# Exploring a nanobody's interface with a putative pre-16S rRNA nuclease

The surface this nanobody covers combines a stretch of loop and strand with neighbouring helices, where small hydrophobic side chains lie among polar ones. It belongs to a putative pre-16S rRNA nuclease from Actinomycetota. All structures and binding outcomes here are computed predictions rather than measurements.

Target sequence: MRRGVRLALDWGRARIGVAASDPDGILAHPVETVPAGPAAMARIGALVAEYEPLEVVLGLPRNLAGVEGPAAVAMREVAGSLAAALPDVPIRLVDERLTTVTASRQLSGAGRDARRQRSVIDQAAAVALLEMALQHERTTGRPPGEPLRASEAGRDPADE

Starting nanobody: EVQLLESGGGEVQPGGSLRLSCAASGFSVYLHNMSWYRQAPGKQREWVSTINLLGSTAYAESVKGRFTISRDNAKNTLYLQMSSLRAEDTAVYYCAKPSNSSVNRSGWRLDPDYWGQGTLVTVKP

Here is the predicted structure of the unmutated complex.
């Protein structure tokens, strides 16, 4: 396990769940929920400055067969914007196929209180994403997920 | 108001077992990271175990394999099952909750915002 904080983003249409790890990568914990919109990137930048993570994990939605659709294309565009805004922090795209199901299953045992605390529900999905990333690194000894593609840095496909 | 009330401490022989409880009020234990800490006489308070809101657990090396953290949502209670107790485990044990809404959090360290009063565990020599 590499030493350093990881920051994870579950980037939704309305809200972004944020989670962080300890520097030893033992556990993930919730951080905050950021409203999606024009101020979101600035707030993520402030969190990166505060936590000084060794990398940012961004959830990449795929269907259960592992196929990327329009949601994954949109998320790769978000990754490119993140990279442009945060040039000194590596971004890893991590498969999130089961993270929402896992978070919902865990929080359904908390009942009505969990539903009333929507910001914690959003953050639980980010915690689940980060736990998957940490477990992948523990199992393989390598960084989780995949790095950005060259096309996600804004390259015109015709330039290939 | 957040309150944490520990119980279940007592005297035990080496190799014995105890189960500590932490009754929480003012919040739901399932929605937060919850931790146990301990403080031996004359020493600094040290981390023992944490359970996160998804149920994942971590332990200090000194207690791995002997202690188990758990929780019960219906009772809003955190537990520490301690087994194979040793003299070195003698301490006041504290239940702790970090704030999820803290603006100035160190992402590399889970510093608790709230502590219980503690429960004494004595392992006889």
């Amino acid at each position: 396990m590499r030493r350093g904080v990881r920051l994870a983003l579950d980037w939704g249409r309305a809200r972004i769940g944020v989670a962080a790890s300890d520097p030893d990568g033992i556990l993930a914990h919730p951080v905050e929920t950021v409203p999606a919109g024009p101020a979101a990137m600035a707030r993520i930048g402030a969190l990166v400055a505060e936590y000084e993570p060794l990398e940012v994990v961004l959830g990449l939605p795929r269907n259960l067969a592992g196929v990327e659709g329009p949601a994954a294309v949109a998320m790769r565009e978000v990754a490119g914007s993140l990279a442009a805004a945060l040039p000194d922090v590596p971004i890893r795209l991590v498969d999130e196929r089961l993270t929402t199901v896992t978070a919902s299953r865990q929080l359904s045992g908390a009942g009505r209180d969990a539903r009333r605390q929507r910001s914690v529900i959003d953050q639980a999905a980010a915690v689940a994403l980060l736990e998957m990333a940490l477990q992948h690194e523990r199992t393989t000894g390598r960084p989780p997920g995949e790095p950005l593609r060259a096309s996600e840095a804004g390259r015109d496909p015709a330039d290939e | 108001e957040v309150q944490l009330l520990e119980s279940g401490g007592g005297e035990v022989q080496p190799g014995g077992s105890l189960r500590l409880s932490c009754a929480a009020s003012g919040f739901s234990v399932y929605l937060h990271n919850m931790s146990w800490y301990r403080q031996a006489p004359g020493k600094q308070r040290e981390w023992v175990s944490t359970i996160n809101l998804l149920g994942s657990t971590a332990y200090a090396e000194s207690v791995k394999g002997r202690f188990t953290i758990s929780r019960d949502n219906a009772k809003n209670t955190l537990y520490l099952q301690m087994s194979s107790l040793r003299a070195e485990d003698t301490a006041v044990y504290y239940c702790a909750k970090p704030s999820n809404s803290s603006v100035n959090r160190s992402g590399w360290r889970l510093d608790p915002d709230y502590w219980g009063q503690g429960t004494l565990v004595t392992v006889k020599p």

Numbering runs sequentially along each chain, not by an antibody scheme, and residues belong to the nanobody unless marked as the target's. Each mutant is made from the working design, meaning the best one so far, and compared with it.

## 1. V103K/R105E

In CDR3, V103 grazes target E50 and R105 grazes target Y51. True or false: V103K/R105E weakens predicted binding?

Result: False; it barely shifts, and the working design stays. K103 still only brushes target E50, and E105 has no lasting contact. These marginal contacts seem to matter little in the starting design.

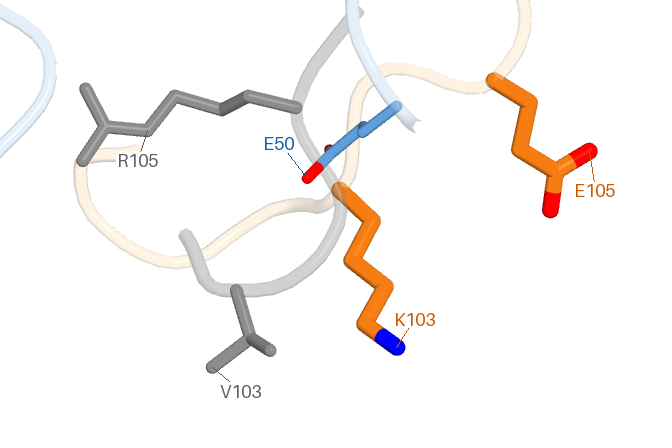
V103K/R105E near target E50, with the old binder laid onto the new pose; old side chains are gray, new ones orange and target residues blue. These views use one predicted model apiece and draw its polar contacts as dashes; a bond that most other predictions lack is treated as absent in the text.

## 2. T50F/L53W

In CDR2, T50 rests against target L27, while L53 nestles among target P30, A124 and V127. Should T50F/L53W be a priority to make?

Result: No; predicted binding falls sharply, and the mutant is dropped. No reliable pose emerges. Bulky rings may crowd these sites, but the two mutations cannot be judged separately.

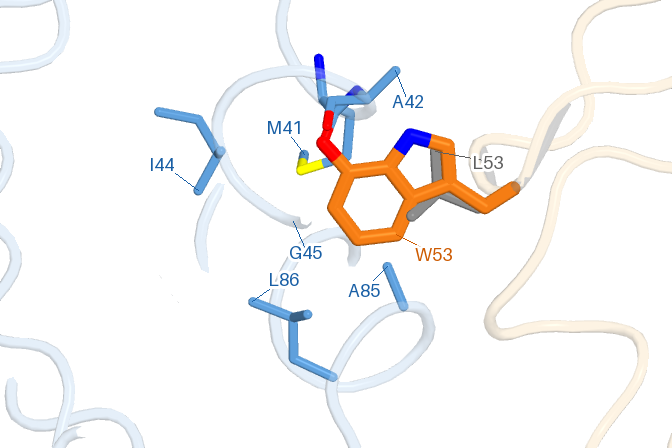
L53W with target M41, A42, I44, G45, A85 and L86, the old binder laid onto the new pose.

## 3. L53Y/R105K

L53 meets target P30, A124 and V127, while R105 skims target Y51. Is L53Y/R105K a good or bad idea for binding?

Result: A bad idea; modelled binding drops steeply, so the working design stands. The pose is too uncertain to read. Since R105K conserves the charge at a peripheral position, tyrosine's bulk is the likelier cause.

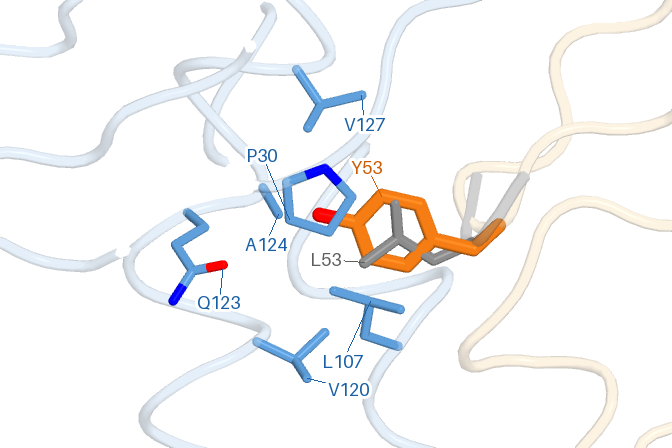
L53Y with target P30, L107, V120, Q123, A124 and V127.

## 4. L54N/W108R

L54 in CDR2 lies against target Q106, A124, V127 and A128. W108 in CDR3 brushes target S21, D22 and P23. Is L54N/W108R expected to keep, gain or lose binding?

Result: It is predicted to lose binding and is set aside. N54 hydrogen-bonds to the backbone of target A124, and R108 grazes target P23. Elsewhere, N52 gains contact with target L27, while N33 loses target H29. The new hydrogen bond probably cannot repay leucine's lost hydrophobic packing, though W108R may contribute.

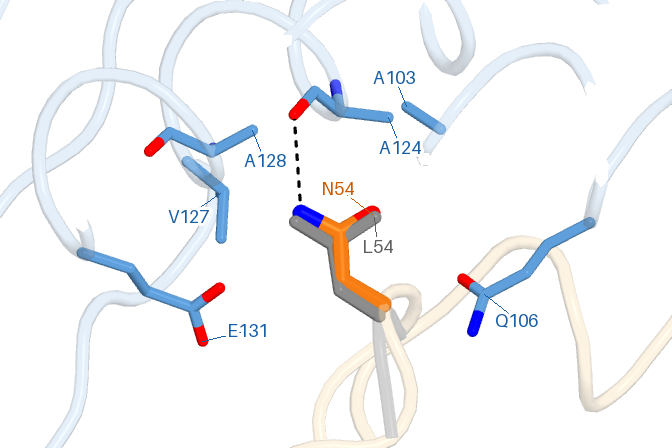
L54N with target A103, Q106, A124, V127, A128 and E131.

## 5. Y30S/W108L

Y30 in CDR1 leans on target A110, and W108 lightly touches target S21, D22 and P23. Can Y30S/W108L out-bind the working design?

Result: No, the prediction is a tie, and nothing is carried forward. S30 just reaches target A110, and L108 just reaches target P23. Neither aromatic side chain appears essential.

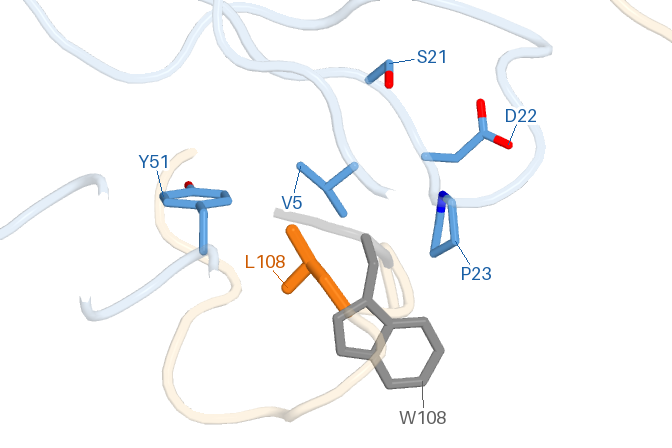
W108L with target V5, S21, D22, P23 and Y51.

## 6. N33S/S102P

N33 in CDR1 sits against target H29, while S102 in CDR3 has no steady partner. How does N33S/S102P change binding?

Result: It boosts predicted binding and becomes the working design. S33 keeps the packing against target H29 and adds a hydrogen bond to it, while P102 grazes target E50. The shorter serine may suit the histidine's position better, and proline may stiffen CDR3. Either could account for the gain.

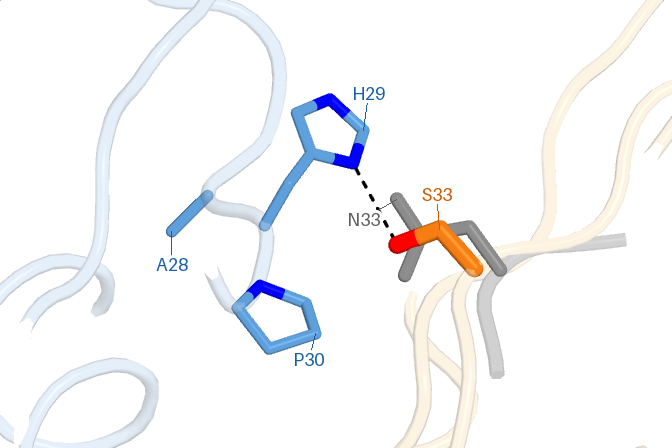
N33S with target A28, H29 and P30.

## 7. R105L/S106N

In CDR3, R105 now rests on target Y51, and S106 skims target E50. True or false: R105L/S106N makes a weaker predicted binder?

Result: False; computed binding hardly moves, and the working design remains. L105 brushes target E50, and N106 makes no stable contact. Arginine's packing on target Y51 looks dispensable.

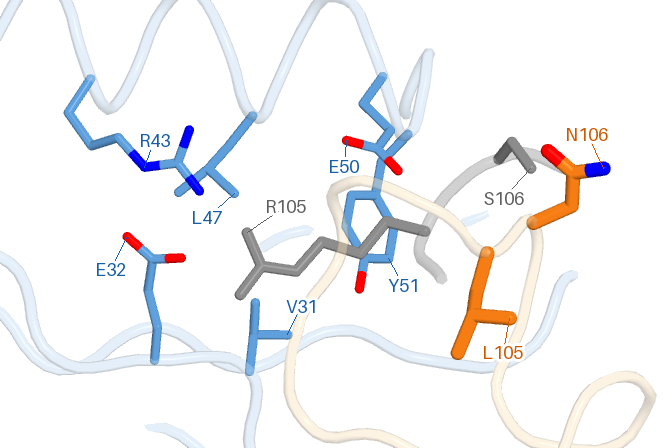
R105L/S106N with target V31, E32, R43, L47, E50 and Y51.

## 8. Y30S/L53Y

Y30 contacts target G109 and A110, while L53 sits among target P30, A124 and V127. Does Y30S/L53Y deserve priority?

Result: No; predicted binding is far weaker, and the mutant is discarded. There is no dependable pose. Y30S is tolerated in mutant 5, so suspicion falls on L53Y, consistent with too little room for a ring.

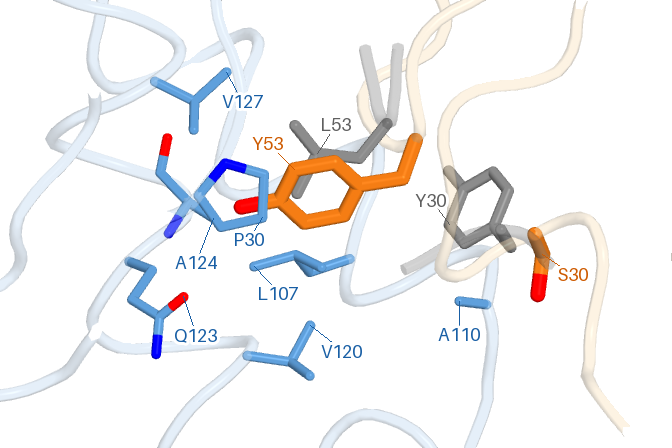
Y30S/L53Y with target P30, L107, A110, V120, Q123, A124 and V127.

## 9. L53Q/S56K

L53 covers target P30, A124 and V127, and its CDR2 neighbour S56 hydrogen-bonds to target E131. L53Q/S56K: good idea or bad?

Result: Bad; predicted binding drops, and neither mutation is kept. Q53 holds target P30 and A124 but loses V127. K56 only grazes target L27 and E131, forming no salt bridge. The pose shifts, adding a backbone hydrogen bond between N100 and target Y51 and a hydrogen bond between S101 and target E50. The CDR2 losses apparently outweigh these additions.

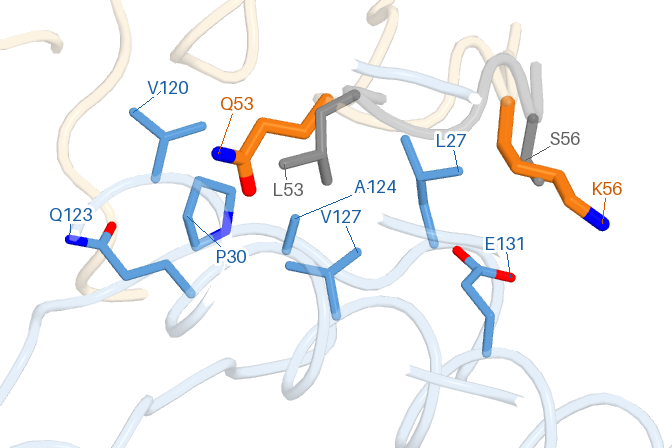
L53Q/S56K with target L27, P30, V120, Q123, A124, V127 and E131.

## 10. H32Y/L53I

H32 in CDR1 has no steady target contact, while L53 touches target P30, A124 and V127. Would H32Y/L53I keep, gain or lose binding?

Result: It is expected to gain binding and becomes the working design. I53 meets the same target residues, Y32 finds no steady partner, and V103 now packs against target Y51. Isoleucine's branching may fit the hydrophobic patch better, although an indirect effect of Y32 is possible.

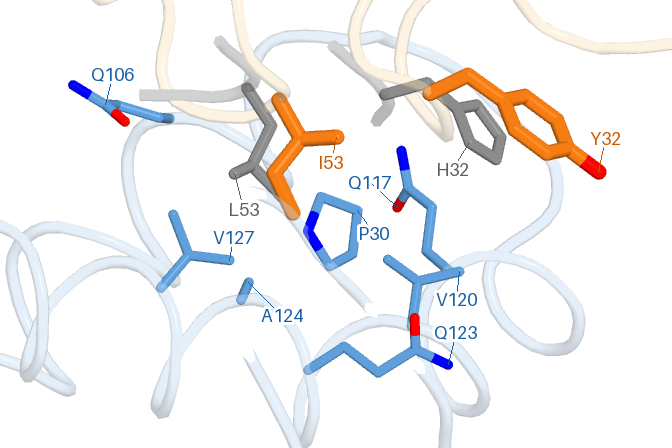
H32Y/L53I with target P30, Q106, Q117, V120, Q123, A124 and V127.

## 11. L31D/R105Y

L31 in CDR1 lies against target R116 and V120, while R105 now lacks a stable contact. Can L31D/R105Y out-bind the working design?

Result: No, it is predicted to fall short and is dropped. D31 keeps target V120 and trades target R116 for packing and a salt bridge with target R112. Y105 meets target A20, H29 and Y51, and Y32 hydrogen-bonds to target R116. These added contacts do not explain the loss; the cost of stripping water from aspartate is one possibility.

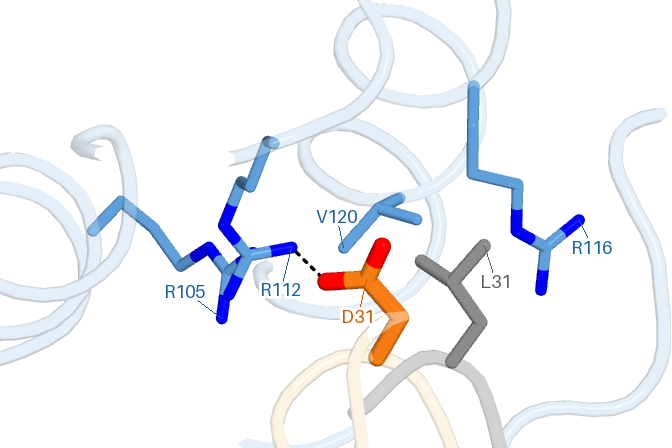
L31D with the target's R105, R112, R116 and V120.

## 12. S28T/W108L

S28 in CDR1 grazes target R116, and W108 now rests on target D22 and P23. Briefly, what does S28T/W108L do to binding?

Result: It leaves predicted binding about as is, so the working design stays. T28 packs against target D113 and forms hydrogen bonds with it, one involving backbone. L108 retains only target D22, and Y30 gains target L107. The changes may offset each other or simply matter little.

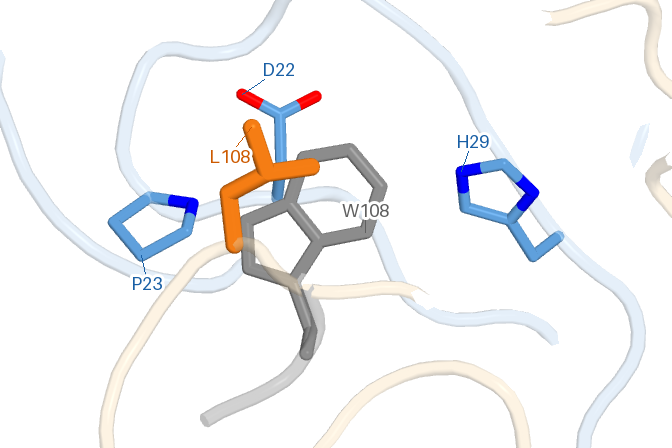
W108L with target D22, P23 and H29.

## 13. I53L/V103R

I53 contacts target P30, A124 and V127. V103 packs against target Y51 and shares a backbone hydrogen bond with it. True or false: I53L/V103R weakens predicted binding?

Result: True, modelled binding weakens, and neither mutation is adopted. L53 keeps the same partners, but R103 has no steady contact, and S33 loses its packing on target H29. Losing target Y51 may be responsible, as may a preference for isoleucine at 53.

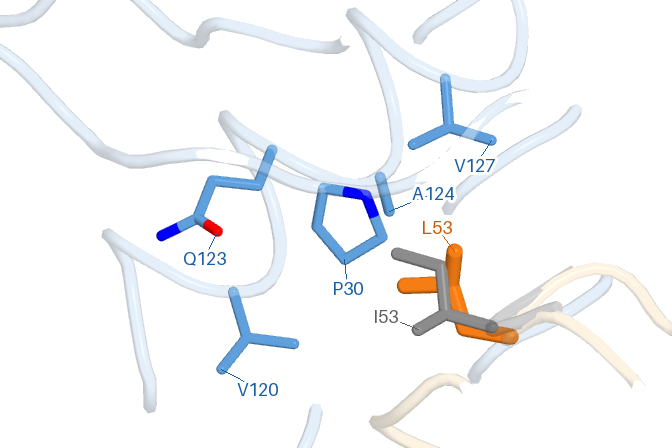
I53L with target P30, V120, Q123, A124 and V127.

## 14. S33N/L54F

S33 packs against and hydrogen-bonds to target H29. L54 contacts target A103, Q106, V127 and A128, with a backbone hydrogen bond to that glutamine. Should S33N/L54F be prioritized?

Result: No; predicted binding falls a long way, and the working design stands. No trustworthy pose is found. Asparagine at 33 supports a defined pose in the starting design, so crowding by phenylalanine is the more plausible main cause.

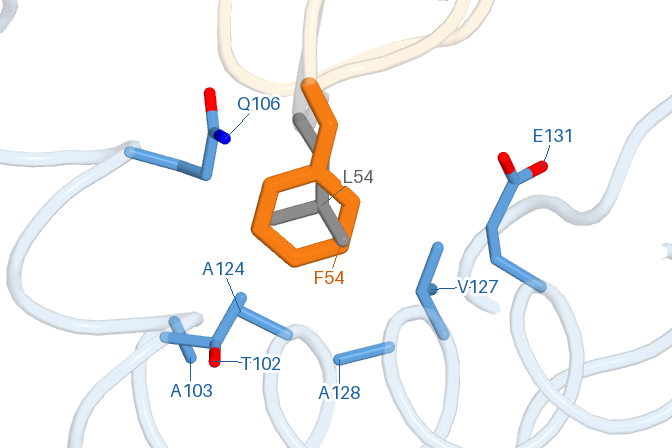
L54F with target T102, A103, Q106, A124, V127, A128 and E131.

## 15. S56N/P102W

S56 hydrogen-bonds to target E131, and P102 now leans on target V31. Is S56N/P102W a good or bad idea?

Result: Neither, really; predicted binding holds steady, and the mutant is not kept. N56 preserves the hydrogen bond to target E131 and packs against it, while W102 skims target P30. L31 gains target D113. Asparagine seems able to do serine's job, and proline may not be essential.

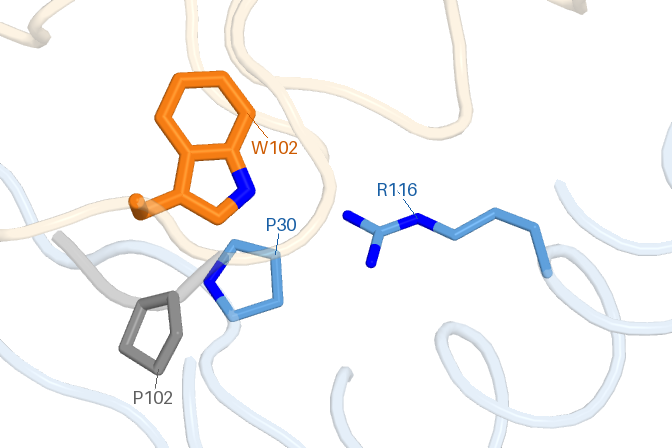
P102W with target P30 and R116, the old binder laid onto the new pose.

## What does this target want from a binder?

The best design is mutant 10, which carries H32Y/N33S/L53I/S102P relative to the start. Its predicted binding is far better than the starting nanobody's, and its interface is modelled with moderate confidence.

Final nanobody: EVQLLESGGGEVQPGGSLRLSCAASGFSVYLYSMSWYRQAPGKQREWVSTINILGSTAYAESVKGRFTISRDNAKNTLYLQMSSLRAEDTAVYYCAKPSNSPVNRSGWRLDPDYWGQGTLVTVKP

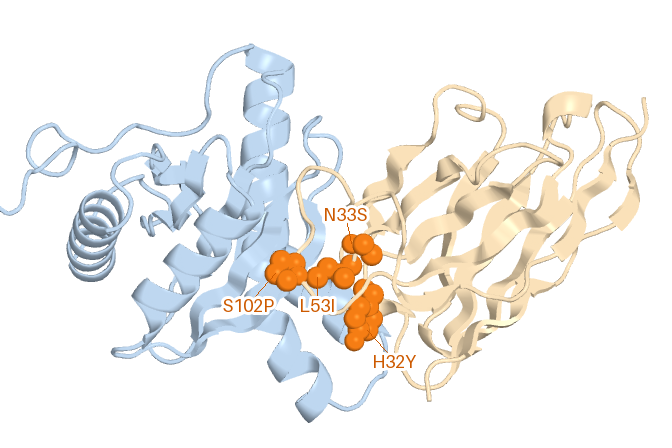
The whole final complex, with the target pale blue, the binder pale orange and the H32Y/N33S/L53I/S102P side chains as orange spheres.

The predictions favor medium-sized aliphatic side chains at the heart of CDR2: I53 against target P30, A124 and V127, and L54 against target A103, Q106, V127 and A128. Around them, they favor small, neutral hydrogen-bonding residues. S33 pairs with target H29, N52 with target E131 and the backbone of target A28, and serine or asparagine at 56 with target E131.

Further packing comes from L31 on target R116 and V120, T50 and A58 on target L27, and V103 on target Y51. Positions 28, 30, 102, 105, 106 and 108 appear more forgiving.

Because the mutations come in pairs, single-residue preferences remain inferences. The predictions argue most strongly against aromatic rings at 53 or 54. They also disfavor polar replacements there and, less certainly, charged residues at 31, 56 or, once it packs against target Y51, 103.